The target is a predicted nucleotidyltransferase from Aeropyrum camini.

Target sequence (residues unprefixed): MRDLMHSRGDLEKTVLRIIRQIVLEEAVKLGVEIDEIVLFGSRARGEAREDSDYDILVVVKGNVGRVERRILSTRIASRAARELLIPVDVIVTTVERWRKYSKTVGTVEEAAAGEGGSLVGNRPGDSGTLK

Starting antibody Fv (heavy chain H:, light chain L:, each numbered sequentially): VH: QVQLQQSGAELARPGASVKLSCKASGYTFTYYSISWVKQRTGQGLEWIGENDLARDSTYHNEKFRGKATLTADKSSSTAYVQLSSLTSEDSAVYFCARTGSFSPLAYWGQGTLVTVSA VL: DVLMTQTPLSLPVSLGDQASISCRSSQSLPPHLSRFGREWYLQKPGQSPKLLIYKLSDRASGVPDRFSGSGSGTDFTLKISRVEAEDLGVYYCFQGFYTPHTFGGGTKLEIK

A model of the two together, with the target as the first chain:
């Protein structure tokens, strides 16, 4: 998506807000804390059609095992399919993997880091003036 | 139990500024946006804007650009709206509201009355 | 900006009547998203607005089933099958999809 294209911005922004809220709510239900939610793929590159998938990388804090990450991704994708009727592809990773692989060619983490846009803030050290 | 507790009524003179607060509890403050809504006496509702705390960004209705400034203090779970260069047209009740899953205005504060008089 | 045209402005009723309130938006949504951002709020005298209906037809928690929402395209409707005293107040339709979000002008539901 080109940064100067405004005509699709409001619709896509609302869809992304809904996806973000689904991620956050499903994470709360599973006791998992979210570090980052990243849009990547064709939507992040500005190459998407209206019916294109939303590719979402969810970065979780703490020692969340593979099974728990899969449960979370499945719950998010299933709920998004019911609510939005648009395919949402969800991959859940950890902060450790995000840090390790964001510069490693061929990983989802690298693709998301290189082209992605965050749906949540990840700003260590925020203070009392704007949080 | 989501709660939004707003600050008390304000009496101000034209040209002054006021800062209204909305203290949130019962949920993870940074996971949800806080919107602000204006209602003049006997009139309808206007959406002022939103502080998207998850992204640390704010969005305004262009009508209120320069009039309303949205901020927050994460450590106290408090959202603010500052109204500047007050006129009688700013006399209203101001509500804060938190998003729900599919509604930007799912939970409301009790409102703060602002009266601007000479 | 999306204009929300709400009718009627005042709706006098007797207790037990059916009530119907209409709202028209100046813009539509793609069909697969047509339910989103279509909401109804009730503001009772001296109170904050309260969410009644979201996603066109979904009732918020604690809202009685005598409230129903429906619509298609740019038109949507709130119906109350049997008005009770607790239903009196001002009803607002709302679009929460496009920025800025916008309200209808309100409908005062009051006793004849």
């Amino acid at each position: 998506m080109r940064d100067l294209m405004h005509s699709r911005g409001d619709l896509e922004k609302t869809v992304l807000r809904i996806i973000r809220q689904i991620v956050l709510e499903e994470a709360v239900k599973l006791g998992v804390e979210i570090d980052e939610i990243v849009l990547f793929g064709s939507r992040a590159r500005g190459e998407a059609r209206e019916d294109s998938d939303y590719d979402i990388l969810v970065v979780v804090k703490g020692n969340v095992g593979r099974v728990e990450r899969r449960i979370l991704s499945t719950r998010i994708a299933s709920r998004a399919a019911r609510e939005l009727l648009i395919p949402v592809d969800v991959i859940v990773t950890t902060v450790e993997r995000w840090r390790k692989y964001s510069k490693t060619v061929g990983t989802v983490e690298e693709a998301a880091a290189g082209e992605g846009g965050s749906l949540v803030g990840n700003r260590p050290g925020d203070s009392g003036t704007l949080k | 139990q989501v709660q939004l507790q707003q600050s008390g009524a304000e009496l101000a003179r034209p040209g002054a500024s006021v800062k209204l607060s909305c203290k949130a509890s019962g949920y993870t403050f940074t996971y949800y946006s806080i919107s602000w809504v204006k209602q003049r006496t006997g009139q309808g509702l206007e959406w002022i804007g939103e502080n998207d705390l998850a992204r640390d960004s704010t969005y305004h209705n262009e009508k209120f650009r320069g009039k309303a400034t949205l901020t927050a203090d994460k450590s106290s779970s408090t959202a603010y709206v500052q109204l500047s260069s007050l006129t009688s047209e700013d006399s209203a009740v101001y509500f804060c509201a938190r998003t729900g899953s599919f509604s930007p205005l799912a939970y409301w504060g009790q409102g703060t009355l602002v009266t601007v008089s000479a | 900006d999306v204009l929300m045209t709400q009718t009627p402005l005042s709706l006098p009723v007797s207790l037990g009547d059916q009530a119907s309130i209409s709202c028209r938006s100046s813009q539509s949504l793609p069909p697969h998203l047509s339910r989103f951002g279509r909401e109804w709020y009730l503001q009772k005298p001296g109170q904050s607005p309260k969410l009644l209906i979201y996603k066109l037809s979904d009732r918020a928690s604690g809202v009685p089933d005598r409230f129903s929402g429906s619509g298609s395209g740019t038109d949507f409707t709130l119906k109350i099958s049997r008005v009770e005293a607790e239903d009196l107040g001002v009803y607002y339709c709302f679009q929460g999809f496009y920025t800025p979000h916008t309200f209808g002008g309100g409908t005062k539901l009051e006793i004849k």

All structures and effects on binding here are computed predictions, presumably reasonable but not measured.

## Variant 1: CDR-L3

L:F97 rests against L11 and T14, and its backbone hydrogen-bonds to T14. Is the predicted effect of L:F97H on affinity positive, negative or null?

Result: Null. Histidine keeps both T14 contacts but loses L11, and the pose shifts. The starting design remains the template, the best so far, on which swaps are made.

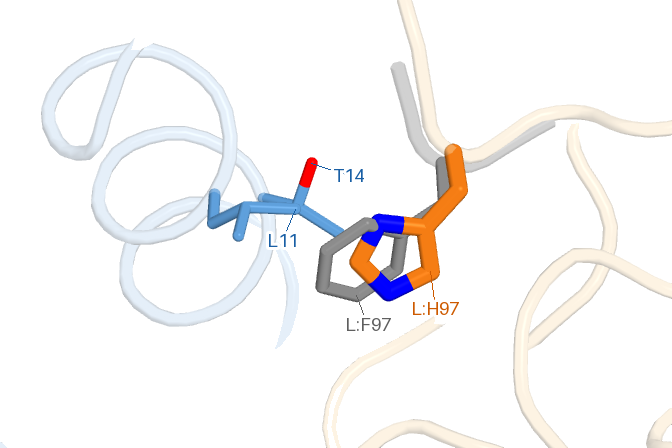
L:F97H near L11 and T14, with the old side chain gray, the new one orange and target residues blue. Throughout, dashed lines are the polar contacts of just the one model drawn; only those that persist from model to model count as bonds in the text.

## Variant 2: CDR-H2

H:R55 hydrogen-bonds to the S118 backbone and lies against L119. Does H:R55K strengthen predicted binding?

Result: Yes, and this becomes the template. Lysine keeps the S118 bond and leans on V120, while H:D52 gains a salt bridge with R17. The slimmer cation may let the loop settle better.

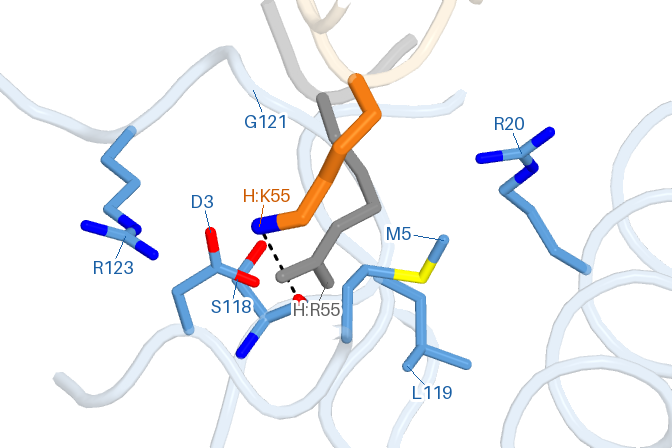
H:R55K near S118, L119 and G121.

## Variant 3: CDR-L1

L:F36 sits against I18, E83 and L84. Is L:F36M expected to bind at least as well as the template?

Result: Yes, it matches the template without replacing it. Methionine only grazes those residues, suggesting that close aromatic packing is dispensable here.

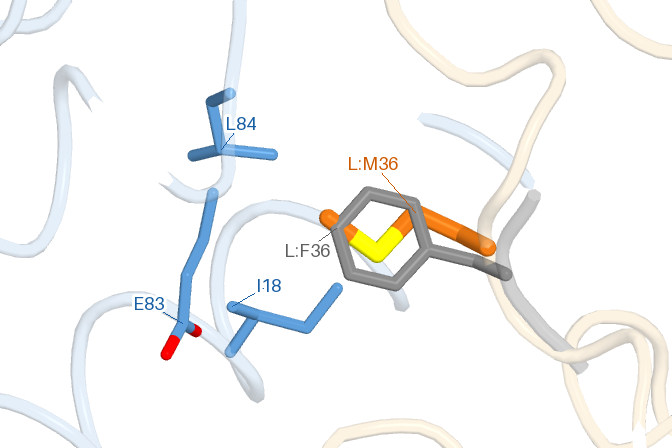
L:F36M beside I18, E83 and L84.

## Variant 4: CDR-L1

L:R35 hydrogen-bonds to the backbones of R82 and E83. Does L:R35K raise modelled affinity, lower it or leave it alone?

Result: Little changes, and the template stays. Lysine rests on E83 without those bonds, so they probably contribute little.

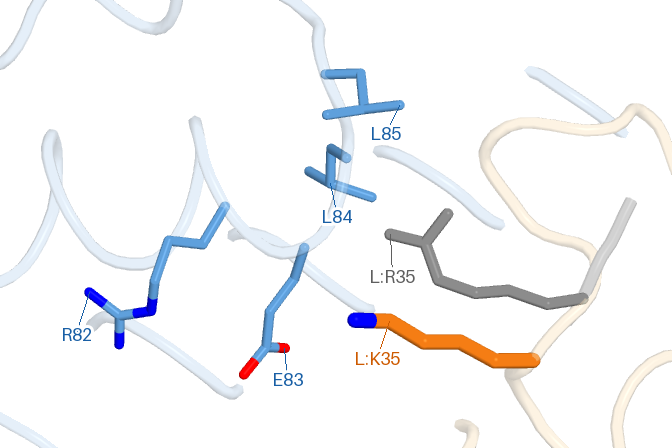
L:R35K beside R82 and E83.

## Variant 5: CDR-H1, H2 and L3

H:Y31 contacts Q21, L24 and V28, and H:Y32 contacts Q21 and E25. H:K55 holds S118 and V120, while L:T99 brushes D10 and K13. Does H:Y31D + H:Y32N + H:K55L + L:T99V strengthen predicted binding?

Result: No, it gets far weaker, and no reliable pose emerges. Removing neighbouring aromatic rings may hurt, but no single swap can be blamed.

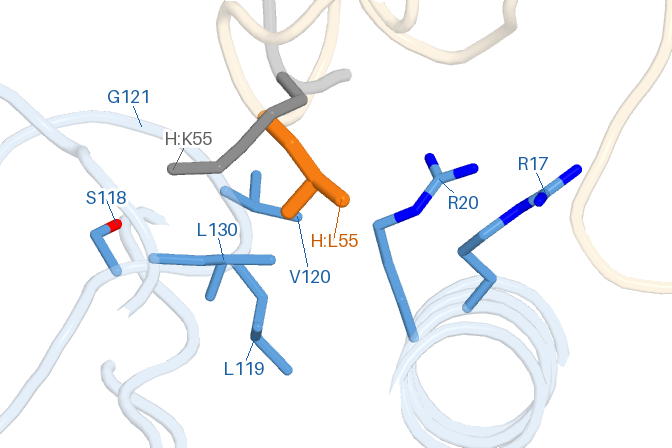
H:K55L near S118, L119 and V120.

## Variant 6: CDR-H2, H3, L1 and L3

H:D52 pairs with R17 and R20, and H:G100 skims Q21 and E25. L:R35 bonds to R82 and E83, and L:F97 covers L11 and T14. Does H:D52S + H:G100I + L:R35K + L:F97L at least equal the template in predicted binding?

Result: No, it falls far short. Leucine keeps T14 and isoleucine skims E25, but lysine finds no lasting partner and serine only grazes R20. The lost salt bridges are a plausible cause.

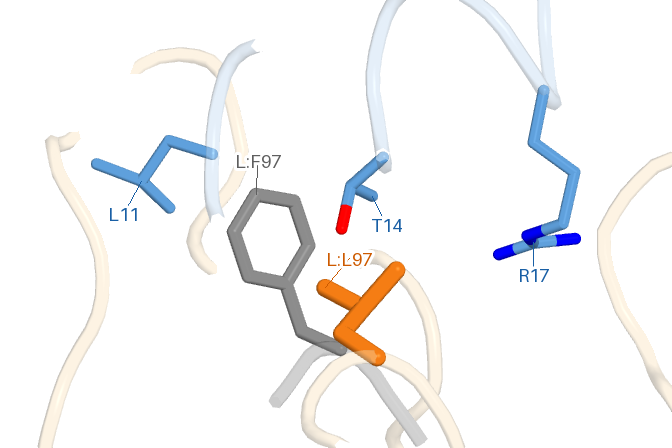
L:F97L near L11, T14 and R17.

## Variant 7: CDR-H2

H:D52 offers a negative charge to R17 and R20. Is the computed effect of H:D52K on affinity positive, negative or null?

Result: Strongly negative, with no dependable pose. A cation facing two arginines probably turns attraction into repulsion.

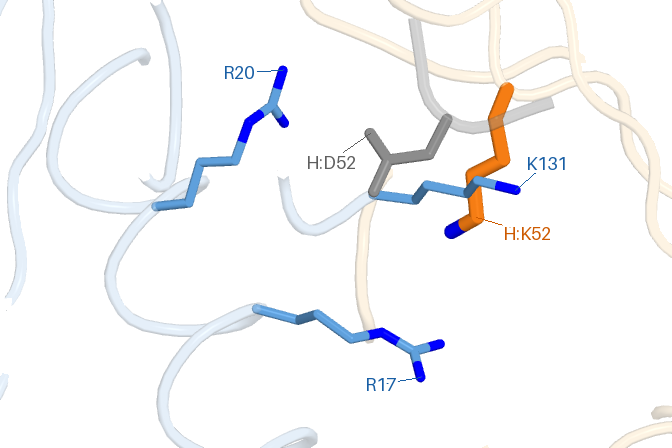
H:D52K near R17 and R20.

## Variant 8: CDR-H2, L1 and L3

Beside the H:D52 salt bridges, H:A54 touches R20 and shares a backbone hydrogen bond with G121. L:R35 reaches R82 and E83, and L:F97 reaches L11 and T14. Does H:D52W + H:A54I + L:R35N + L:F97Q strengthen modelled binding?

Result: No, it gets weaker. In a shifted pose, tryptophan lies against M5, R20 and L119, and isoleucine against V120. Glutamine keeps the T14 bond, while asparagine has no stable contact. The new packing apparently cannot repay the lost polar contacts.

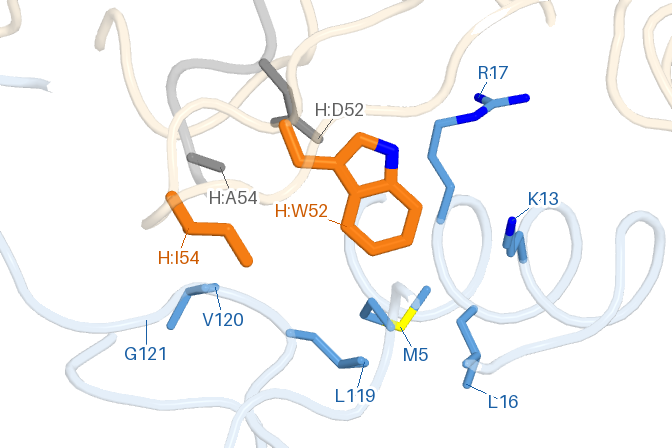
H:D52W + H:A54I near M5, L119 and V120.

## Variant 9: CDR-H1

H:Y31 covers L24 and V28, and its backbone bonds to Q21. Is H:Y31S predicted to bind at least as well as the template?

Result: No, it falls short. Serine keeps the backbone bond but seems too small to cover the hydrophobic patch.

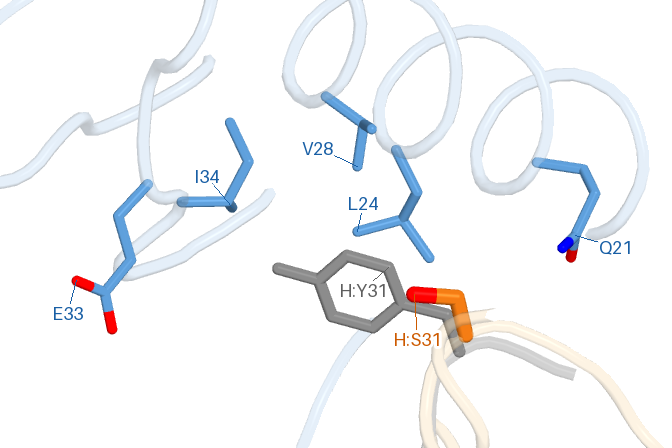
H:Y31S near Q21, L24 and V28.

## Variant 10: CDR-H3

H:S101 hydrogen-bonds to E25 and R79. Is the predicted effect of H:S101T on affinity positive, negative or null?

Result: Positive, and the swap joins the template. Threonine keeps both bonds, and its branched side chain may steady the loop. Elsewhere, L:K55 gains a bond to the E83 backbone, and L:H32 moves from I86 to the target's E50.

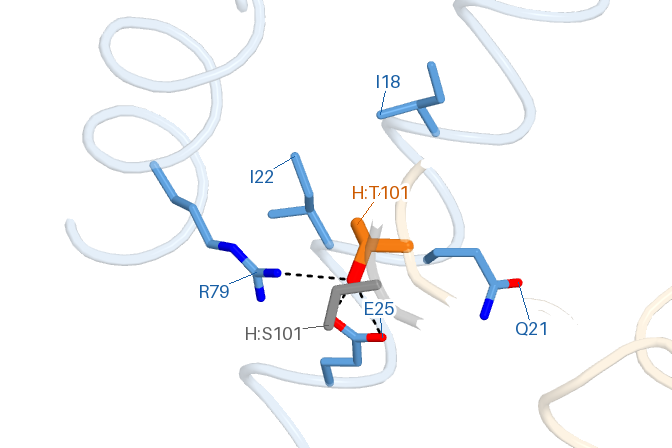
H:S101T near Q21, E25 and R79.

## Variant 11: CDR-H1

H:Y31 still contacts Q21, L24 and V28. Does H:Y31H strengthen predicted binding?

Result: No, it stays about the same, and the template is unchanged. Histidine keeps the Q21 bond and, unlike serine, still packs against L24, which may be enough.

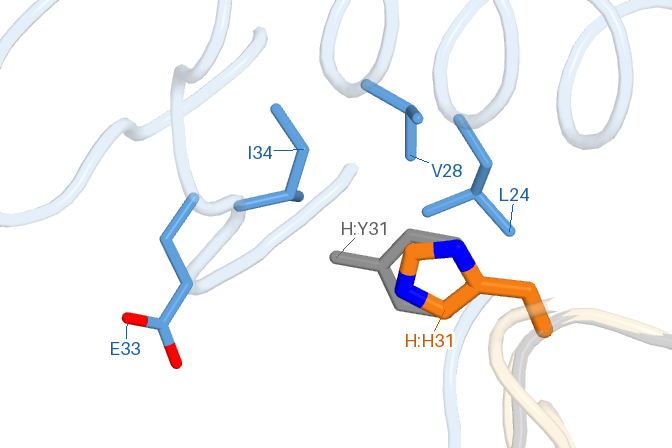
H:Y31H beside L24 and V28.

## Variant 12: CDR-H1, H3 and L3

H:Y31 covers L24 and V28, and L:Y98 rests on D10. Neither H:S103 nor L:T99 has a consistent partner. Does H:Y31H + H:S103L + L:Y98H + L:T99D at least match the template in expected affinity?

Result: Yes, it surpasses the template and replaces it. The histidines keep L24 and D10, H:L103 settles against R17 and I18, and L:D99 forms a salt bridge with K13. Since H:Y31H alone is neutral, the new contacts may explain the gain, though neither is tested separately.

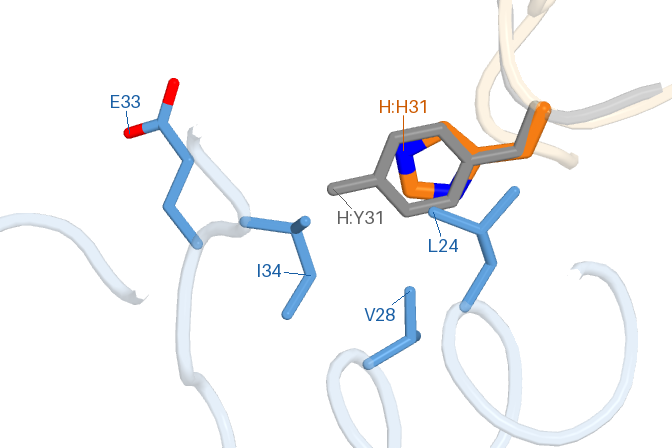
H:Y31H near L24, V28 and I34.

## Variant 13: CDR-H1, H3 and L1

H:T28 grazes V28, H:S33 bonds to R17, H:F102 meets I18 and E83, and L:L33 covers L11 and V15. Is the modelled effect of H:T28S + H:S33G + H:F102Y + L:L33G on affinity positive, negative or null?

Result: Null, so the template stands. Serine still grazes V28, and the glycines give up the R17 bond and hydrophobic packing. Tyrosine adds a bond to R79 as H:T101 loses its own, and L:H32 takes up L11. Gains and losses may cancel.

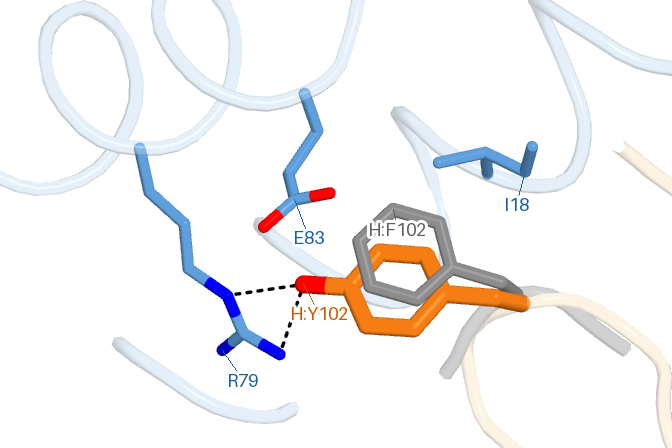
H:F102Y beside I18, R79 and E83.

## Variant 14: CDR-H1, H2, L1 and L3

H:Y32 engages Q21 and E25, H:D52 bridges R17 and R20, L:R35 now only brushes E83, and L:F97 covers L11 and T14. Does H:Y32S + H:D52R + L:R35S + L:F97D strengthen computed binding?

Result: No, it gets much weaker, leaving the pose uncertain. The charge reversal at H:D52 echoes H:D52K, although the other swaps may contribute.

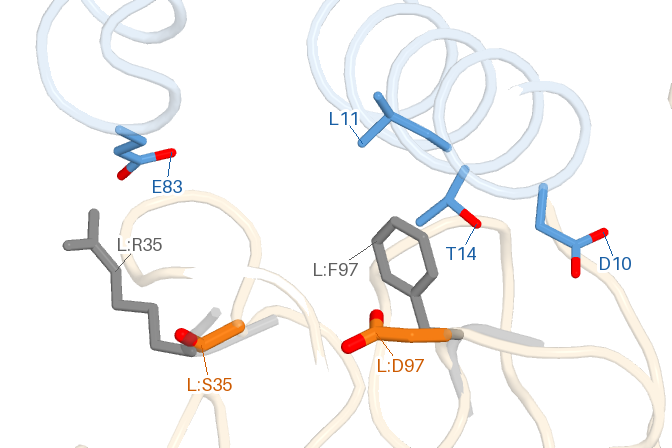
L:F97D + L:R35S overlaid on the template's pose, near L11, T14 and E83.

## Variant 15: CDR-H1, H2, H3 and L1

H:Y32 hydrogen-bonds to E25, and H:K55 to the S118 and V120 backbones. H:L103 lies against R17 and I18, and L:H32 against the target's E50. Is H:Y32F + H:K55R + H:L103Y + L:H32F predicted to bind at least as well as the template?

Result: No, it falls far short, with no trustworthy pose to explain why. Losing the H:Y32 hydroxyl, undoing H:R55K and crowding the H:L103 site are all possibilities.

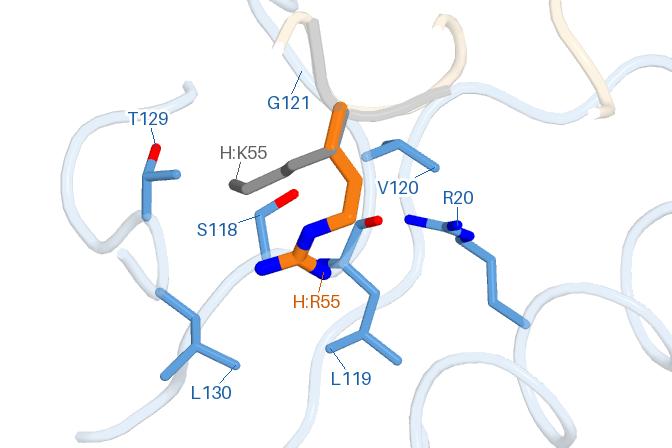
H:K55R overlaid on the template's pose, near S118 and V120.

## Variant 16: CDR-H1

H:T28 makes only glancing contact with V28. Is the expected effect of H:T28L on affinity positive, negative or null?

Result: Null, and the swap is not kept. Leucine also just brushes V28, so this position seems peripheral.

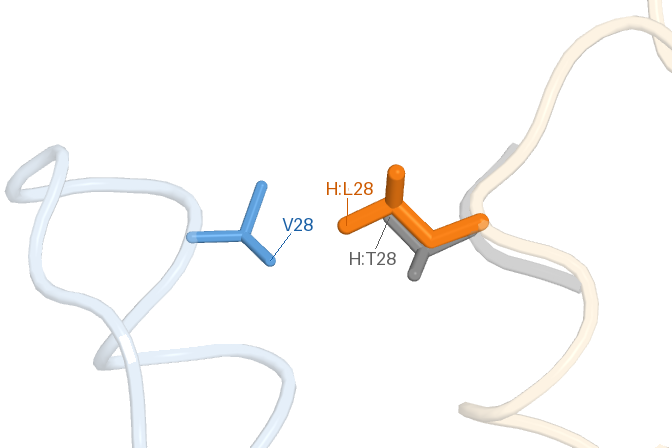
H:T28L beside V28.

## Variant 17: CDR-H2 and H3

H:D52 pairs with R17 and R20, and H:A54 meets R20 and G121. H:F102 touches I18 and E83, and H:L103 touches R17 and I18. Does H:D52T + H:A54K + H:F102L + H:L103Y strengthen predicted binding?

Result: No, it gets far weaker, and no convincing pose forms. Removing an acid while adding a cation near the arginines probably hurts, as may the altered packing around I18.

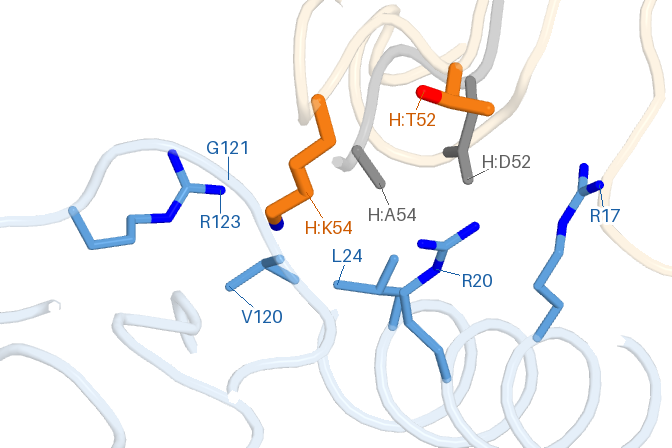
H:A54K + H:D52T overlaid on the template's pose, near R17, R20 and G121.

## What the predictions favor

The best design is variant 12, predicted to bind far better than the start. It carries H:Y31H + H:R55K + H:S101T + H:S103L + L:Y98H + L:T99D.

Final sequence: VH: QVQLQQSGAELARPGASVKLSCKASGYTFTHYSISWVKQRTGQGLEWIGENDLAKDSTYHNEKFRGKATLTADKSSSTAYVQLSSLTSEDSAVYFCARTGTFLPLAYWGQGTLVTVSA VL: DVLMTQTPLSLPVSLGDQASISCRSSQSLPPHLSRFGREWYLQKPGQSPKLLIYKLSDRASGVPDRFSGSGSGTDFTLKISRVEAEDLGVYYCFQGFHDPHTFGGGTKLEIK

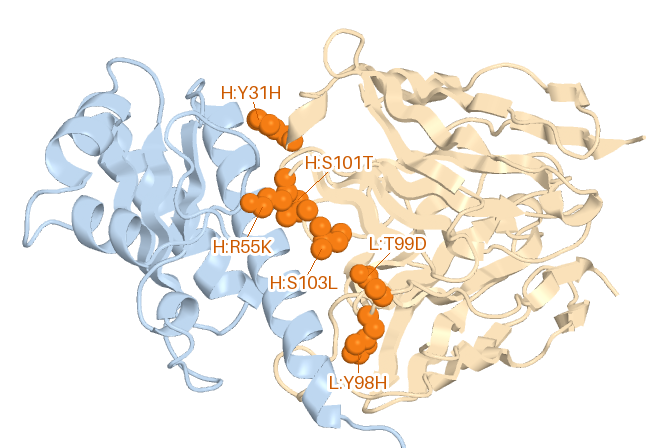
The final complex, with the target pale blue, the binder pale orange and changed side chains as orange spheres.

The predictions favor acids opposite the target's basic helix face: H:D52 at R17 and R20, H:E50 at R17 and, less certainly, L:D99 at K13. They prefer lysine to arginine at H:55, beside the S118 loop, and threonine to serine at H:101, between E25 and R79. H:31 does best with a ring that reaches L24. The favored design also sets H:Y32 against Q21 and E25, and hydrophobic H:F102 and H:L103 against I18, though these are never varied alone.

H:28, L:35, L:36 and L:97 tolerate the single swaps tried, without gain. The predictions argue against a small residue at H:31 and, more tentatively, tyrosine at H:103. Above all, they favor keeping H:D52: every variant that replaces it fares worse, and a positive charge there is the clearest thing to avoid.